# Interface mutations in a minibinder against a DUF5929 domain-containing protein

## The starting complex

The starting design was a 91-residue helical minibinder, modelled with its second and third helices against a DUF5929 domain-containing protein from Flavobacteriaceae.

Target sequence: HHIYNTNNSILEKLQKNSSINEDENHDLRNLPATYMICYLNGFHEAKDKLELAKPLLKSYDKDIYELYKATIRILRKIKYS

Starting design: QDEEVELLKELLKNKDNKSRPDILQSIMTALTVIFKFIRNNRLSRKDFKKLVKLGKEIVDGFEDGSDDSGDEVIDALEEVLDFFEEIIRKQ

Modelled complex:
């Protein structure tokens, strides 16, 4: 899906320490939801993306990282309760 | 046109959900709506931080659920709805 591929590209930019513009920052705000929803719908690659994103978001943007953590807490309840 | 507000209002109409799986489903729906709102609205840093805090309160309310009512979760969702309407009013 378009949003998934966009998040993949921005995540690659974070890995390379490339600068992130305002549009990309806005798109990253939805990264946790995009990957979570894909994973819950059976796209198992998305789990690897969530794991990759954790340290990158932690370093990049404190508020996005808080939203990521809240998303992961819910994902755990869905998968392991 | 504010699909996210209407979806959240619909979720709150069913606030008498009794079982923990129904509450979890409601939280998942609420998070989806919050993320859609974030995508569709260019929030200032301040407004984004507040919405992140509200999302955290929803999850905290669910995880604290030994006396679990939907009450803490419902209160947090009502705060999210009020905040959405505030943002839309500023537009």
């Amino acid at each position: 899906h378009h949003i998934y591929n966009t998040n993949n590209s921005i995540l690659e930019k974070l890995q390379k320490n490339s600068s992130i513009n305002e549009d990309e920052n806005h798109d990253l705000r939805n990264l946790p939801a995009t990957y979570m929803i894909c994973y819950l719908n059976g796209f198992h690659e998305a789990k690897d993306k969530l794991e990759l994103a954790k340290p990158l978001l932690k370093s990049y943007d404190k508020d996005i990282y808080e939203l990521y953590k809240a998303t992961i807490r819910i994902l755990r309840k869905i998968k392991y309760s | 046109q504010d699909e996210e507000v209407e979806l959240l209002k619909e979720l709150l109409k069913n606030k008498d959900n009794k079982s923990r799986p129904d509450i979890l489903q409601s939280i998942m729906t609420a998070l989806t709506v919050i993320f859609k709102f974030i995508r569709n609205n260019r929030l200032s840093r301040k407004d984004f931080k507040k919405l992140v805090k509200l999302g955290k309160e929803i999850v905290d309310g669910f995880e604290d659920g030994s006396d679990d009512s939907g009450d803490e979760v419902i209160d947090a969702l009502e705060e999210v709805l009020d905040f959405f309407e505030e943002i839309i009013r500023k537009q």

Binder helix 2 lay across a largely nonpolar target surface that included Met36, Leu40, Ile74 and Ile78. The following loop met target Asp23, His26 and Arg29, and binder helix 3 ran along the target from Asp61 to Lys77. All structures and changes in binding were predicted computationally, with no laboratory measurement. Each mutant was made from, and compared with, the best design so far, termed the baseline.

## Helix 2 and the adjoining loop

The first mutant combined R20E, L31V and T32S. Binder Arg20 had sat near the like-charged target Lys77, Leu31 had rested against target Ile74, and Thr32 had grazed target Ile37. The combination was predicted to be beneficial and became the baseline. Glu20 made no stable contact, Val31 met target Met36, and Ser32 still grazed Ile37. Among other shifts, binder Lys56 gained a salt bridge to target Glu66. Relief of charge repulsion may have helped, although no mutation was tested alone.

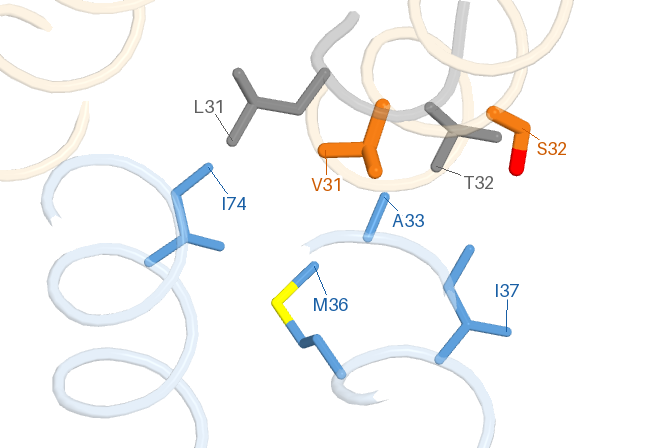
L31V and T32S, with old side chains in gray, new ones in orange, and target Ala33, Met36, Ile37 and Ile74 in blue. Each close-up shows one of several predicted models, with close polar atoms joined by dashes; the text goes by what most predictions agree on, which may be fewer bonds.

L43S altered a loop leucine that had formed a backbone hydrogen bond with target Arg29. This mutation was predicted to be strongly deleterious, and the binder could no longer be placed reliably. Because serine retains the same backbone, the hydrogen bond alone did not explain the result. The leucine side chain may have held the loop in shape.

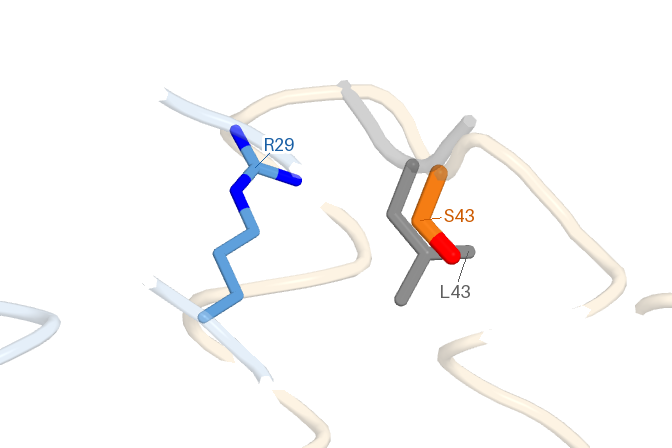
L43S beside target Arg29.

## Helix 3 and neighboring positions

F48Q, K56L and E63D were introduced together. Binder Phe48 had nestled among target Arg29, Asp63, Ile64 and Leu67, while Lys56 and Glu63 had formed salt bridges with target Glu66 and Arg73, respectively. The predicted effect was severely deleterious, with no dependable bound arrangement. Loss of aromatic packing, disruption of the ion pairs, or both could have been responsible.

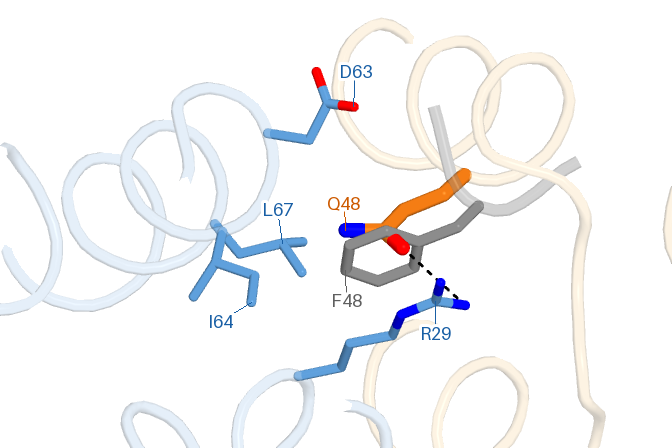
F48Q among target Arg29, Asp63, Ile64 and Leu67.

The next mutant carried R39V, F48R and V59A. Besides replacing Phe48, it altered binder Arg39, which had touched target Ile3 and made a backbone hydrogen bond with His26, and binder Val59, which had contacted target Ala70, Arg73 and Ile74. It was predicted to be highly deleterious, and its placement was uncertain. Arg48 may have been repelled by target Arg29, and the two smaller side chains may have reduced packing.

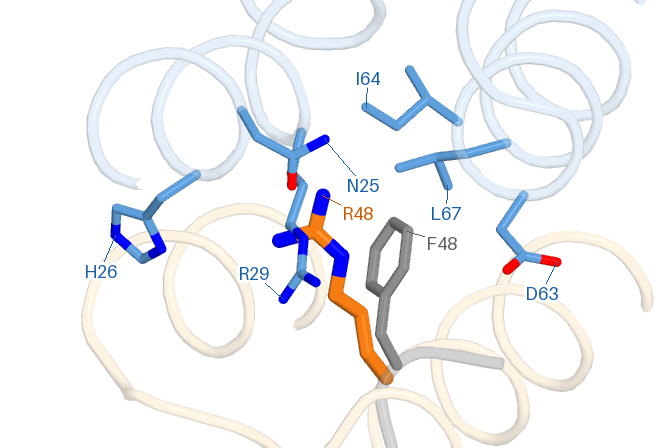
F48R laid onto the baseline pose, with target Asn25, His26, Arg29, Asp63, Ile64 and Leu67.

E63K reversed the charge of binder Glu63, which had lain against target Arg73 in a salt bridge. A large deleterious effect was predicted, and no reliable complex emerged. Lysine would put a positive charge near target Arg73 and Lys77, probably turning attraction into repulsion.

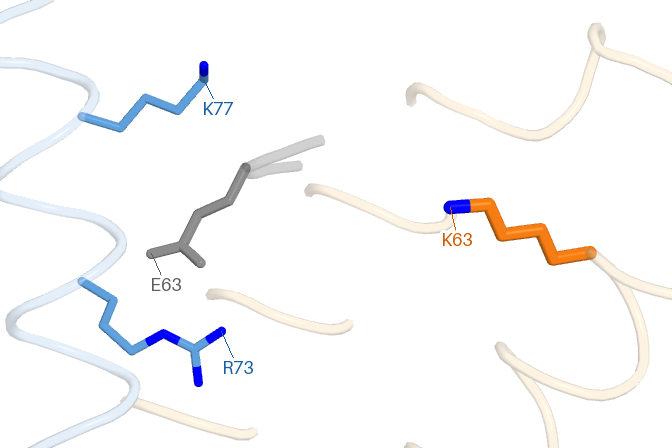
E63K superimposed on the baseline pose, beside target Arg73 and Lys77.

L43A and E63F jointly changed the loop residue bonded to target Arg29 and the acidic partner of target Arg73. The pair was predicted to be strongly deleterious and left the binding mode undefined. Alanine lacks leucine's bulk and phenylalanine cannot form a salt bridge, so either could have contributed, consistent with the single mutants.

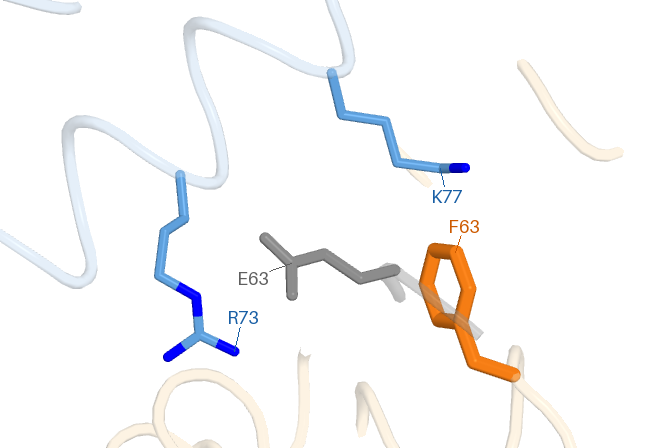
E63F overlaid on the baseline pose, with target Arg73 and Lys77.

## The loop and its flanking helical turns

R39K and R45S replaced arginines on either side of the binder loop. Arg39 had engaged target Ile3 and His26, and Arg45 had formed salt bridges with target Asp61 and Asp63 while lying near Arg29. The mutant was predicted to be neutral and was not retained. Lys39 preserved both contacts, Ser45 only brushed target Arg29 and Asp63, and binder Val31 lost contact with target Met36. At position 45, reduced repulsion may have offset the lost salt bridges.

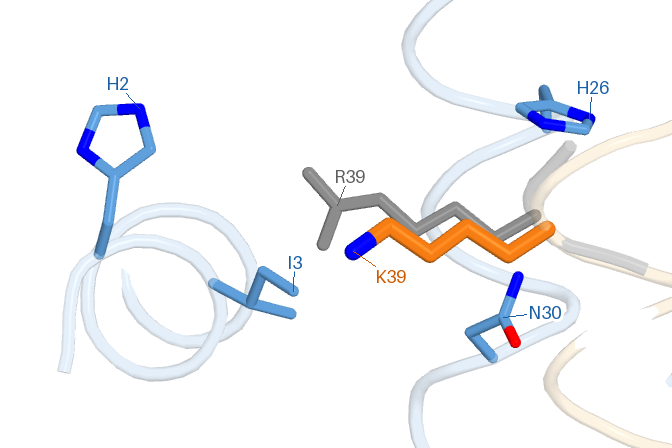
R39K with target His2, Ile3, His26 and Asn30.

R42W replaced a loop arginine that had paired with target Asp23 and leaned against His26. The prediction was neutral, so the baseline kept its arginine. Trp42 lay against target Glu22, Asp23 and His26, suggesting that broad aromatic contact could compensate for the salt bridge here.

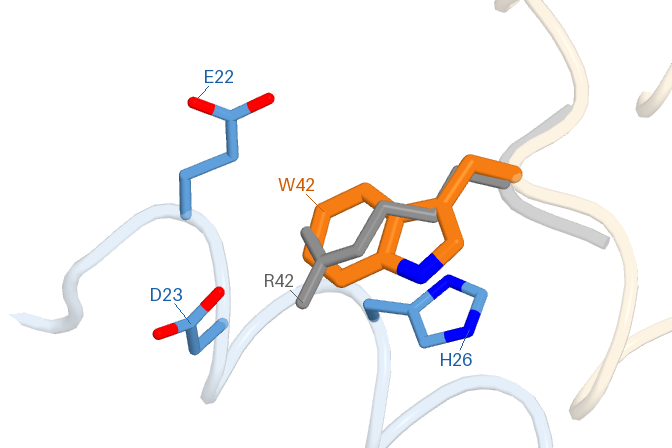
R42W beside target Glu22, Asp23 and His26.

F48W and K49Y changed adjacent binder residues. Phe48 had occupied the site between target Arg29 and Leu67, and Lys49 had touched target Asp63. Together they were predicted to be severely deleterious, with no trustworthy placement on the target. Tryptophan may have been too large for the site, although an effect of the tyrosine could not be excluded.

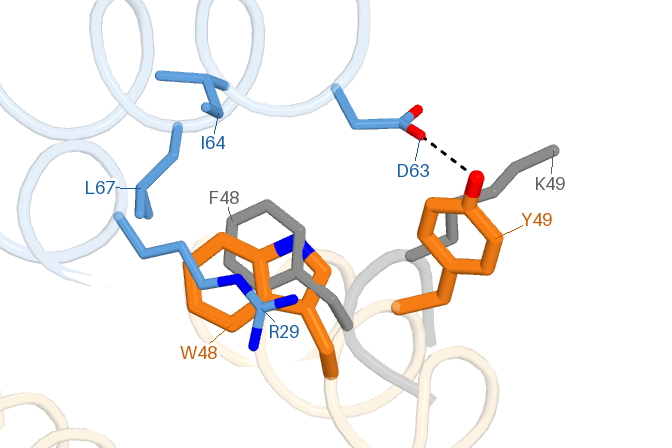
F48W and K49Y with target Arg29, Asp63, Ile64 and Leu67.

F35A removed a ring on binder helix 2 that had rested on target Asn30 and Ala33. This mutation was predicted to be beneficial and was carried forward. Ala35 made only glancing contact with the same residues, so added packing did not account for the gain. A smaller side chain may have let the helices settle together with less crowding.

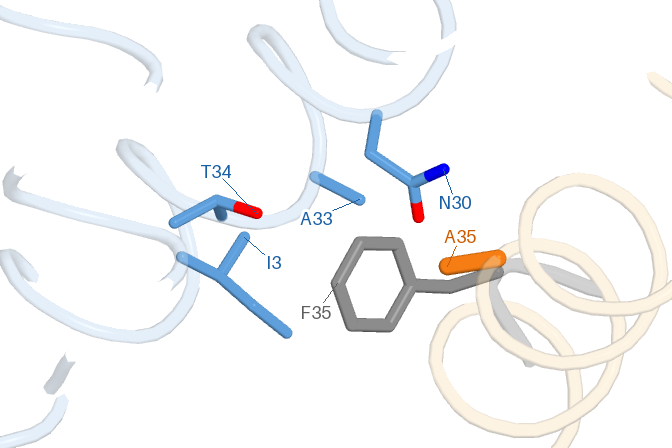
F35A facing target Ile3, Asn30, Ala33 and Thr34.

N41G, L43F and F48L were then combined. Binder Asn41 had skimmed target His26, Leu43 had hydrogen-bonded to target Arg29, and Phe48 had remained against target Arg29, Asp63, Ile64 and Leu67. The predicted outcome was strongly deleterious, and no well-defined complex resulted. Positions 43 and 48 both stayed hydrophobic, so their shapes may have mattered, but glycine could also have loosened the loop.

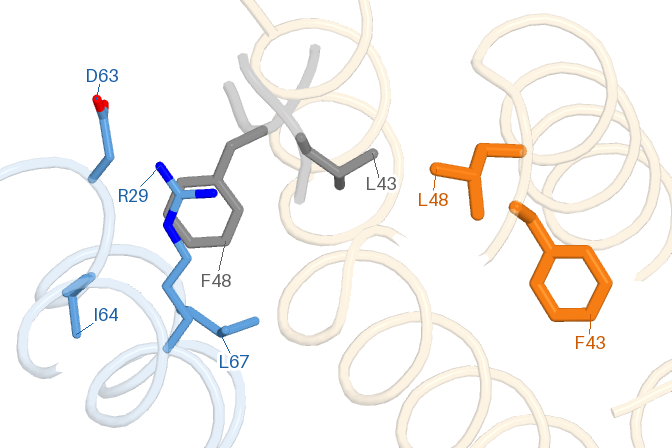
F48L and L43F laid onto the baseline pose, with target Arg29, Asp63, Ile64 and Leu67.

## The surface around target Glu66 and Leu67

Another mutant carried K9R, K56Q and I87V. Binder Lys9 in helix 1 and Ile87 in helix 4 had lacked persistent target contacts, whereas Lys56 had paired with target Glu66. The set was predicted to be neutral and was not adopted. Gln56 hydrogen-bonded to Glu66, and the other two positions remained unengaged. The salt bridge therefore appeared replaceable.

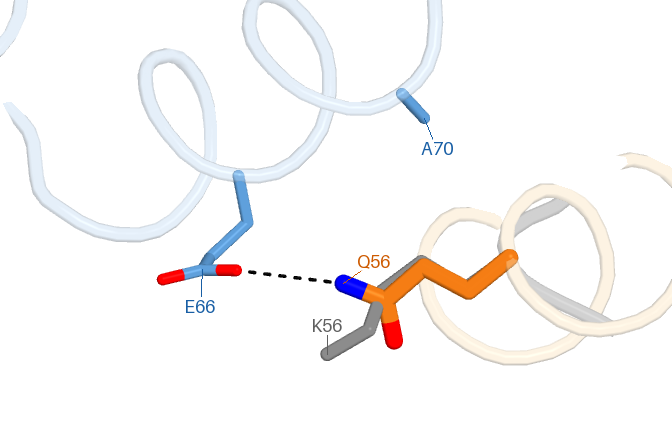
K56Q near target Glu66 and Ala70.

R42F, L43I and F48V altered the binder's salt bridge partner for target Asp23, the leucine bonded to target Arg29, and the ring next to target Ile64 and Leu67. This mutant was predicted to be highly deleterious and could not be positioned with confidence. Since position 42 had tolerated tryptophan, the β-branched replacements at 43 and 48 were the likelier causes, perhaps through a distorted loop or an underfilled site.

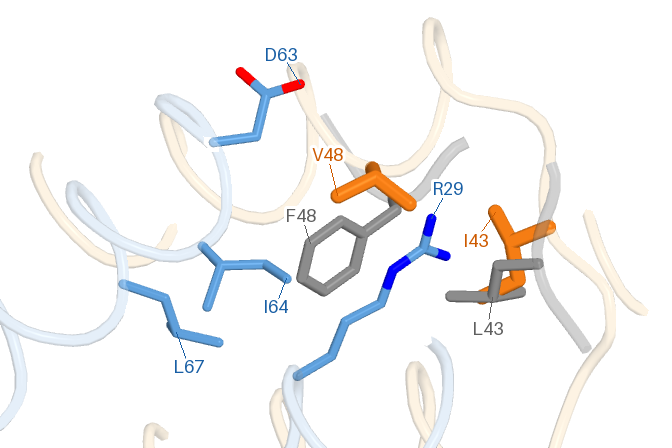
F48V and L43I with target Arg29, Asp63, Ile64 and Leu67.

G55I and K56E changed the middle of binder helix 3, where Gly55 had made no consistent target contact and Lys56 had paired with target Glu66. A beneficial effect was predicted, and both mutations entered the baseline. Ile55 reached target Leu67, while Glu56 sat near the like-charged Glu66. Binder Phe62 gained contact with target Ile78, binder Ile27 and Met28 lost target Ile74 and Met36, respectively, and binder Arg45 no longer lay close to target Arg29. New hydrophobic packing and a helix stiffened by replacing glycine may have outweighed the charge repulsion, but neither mutation was isolated.

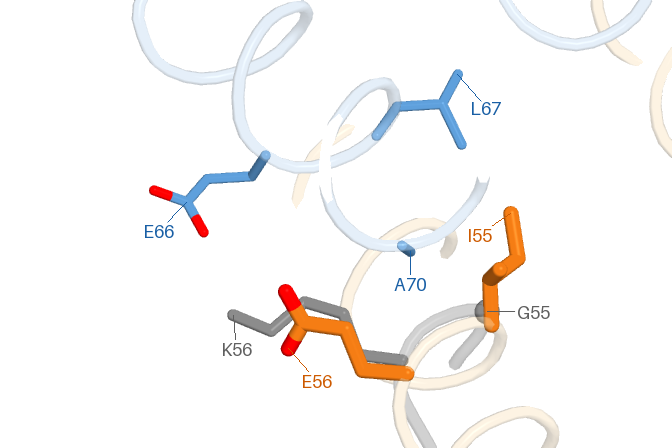
G55I and K56E opposite target Glu66, Leu67 and Ala70.

M28N and F48I replaced binder Met28, which had touched target Leu40, and Phe48, which had contacted target Arg29, Asp63, Ile64 and Leu67. The pair was predicted to be strongly deleterious. Ile48 retained only Arg29 and Leu67, and Asn28 met target Ile78 instead of Leu40. Helix 2 gained contacts around target Ile74, Ile78 and Ser81 but lost backbone hydrogen bonds to target His26 and Asn30. A smaller side chain at 48 and a polar one on a nonpolar surface may have shifted the binder.

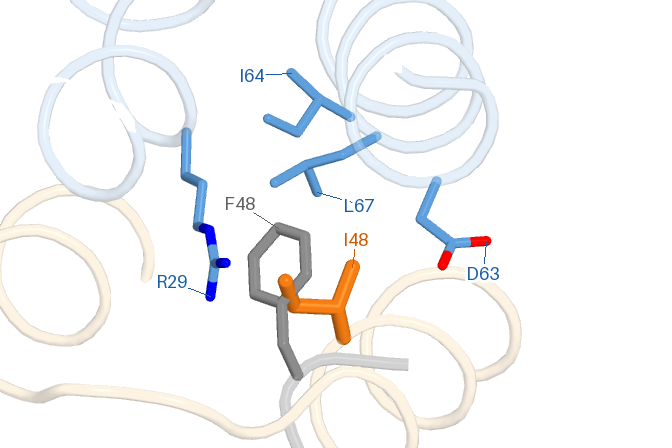
F48I among target Arg29, Asp63, Ile64 and Leu67.

F48D, E56R and D60E were combined along binder helix 3. Phe48 had occupied its usual site, Glu56 had lain near target Glu66, and Asp60 had formed a salt bridge with target Arg73. The prediction was severely deleterious, with no reliable bound orientation. Aspartate at 48, facing target Asp63 and nonpolar side chains, was a plausible cause, although the other mutations may have contributed.

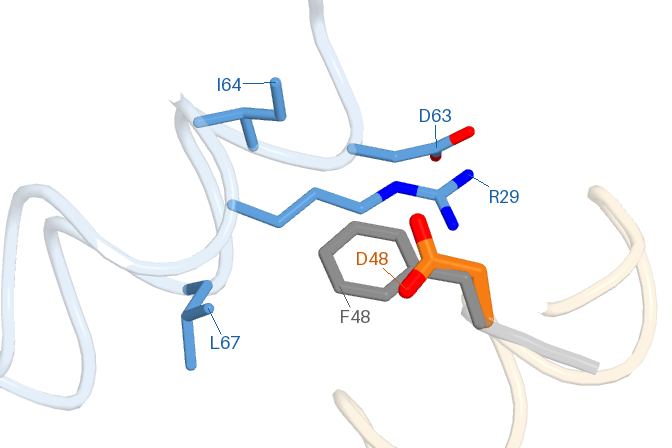
F48D superimposed on the baseline pose, with target Arg29, Asp63, Ile64 and Leu67.

## The whole interface

The best design carried R20E, L31V, T32S, F35A, G55I and K56E. Together these were predicted to be strongly beneficial relative to the start, and the interface was modelled with confidence.

Final design: QDEEVELLKELLKNKDNKSEPDILQSIMTAVSVIAKFIRNNRLSRKDFKKLVKLIEEIVDGFEDGSDDSGDEVIDALEEVLDFFEEIIRKQ

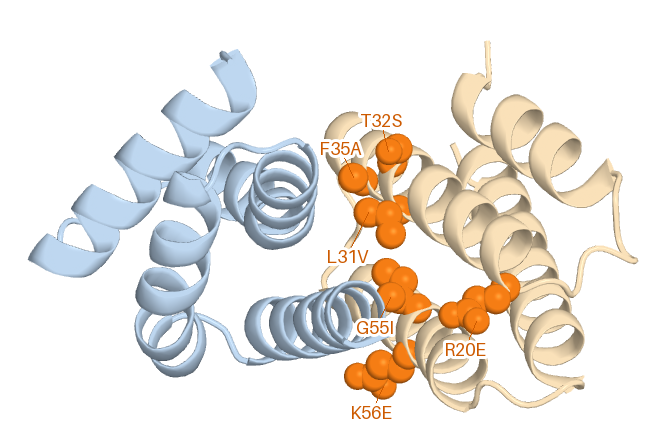
The final complex, with the target in pale blue, the binder in pale orange, and side chains that differ from the start as orange spheres.

The predictions favored a hydrophobic stripe on binder helix 3, formed by Phe48, Val52, Ile55, Val59 and Phe62, covering the target from Ile64 to Ile78. Beside it, acidic binder residues at 60 and 63 paired with target Arg73. Helix 2 supplied nonpolar side chains at 24, 28 and 31 and fared better with alanine than phenylalanine at 35, while the loop favored leucine at 43. Binder positions 39, 42, 45 and 56 tolerated some substitution.

The clearest changes to avoid, on these predictions, were serine at binder position 43 and a positive charge at 63, each strongly deleterious alone. Every mutant lacking Phe48 was also predicted to be far worse, which favored keeping that ring, although it was never changed in isolation.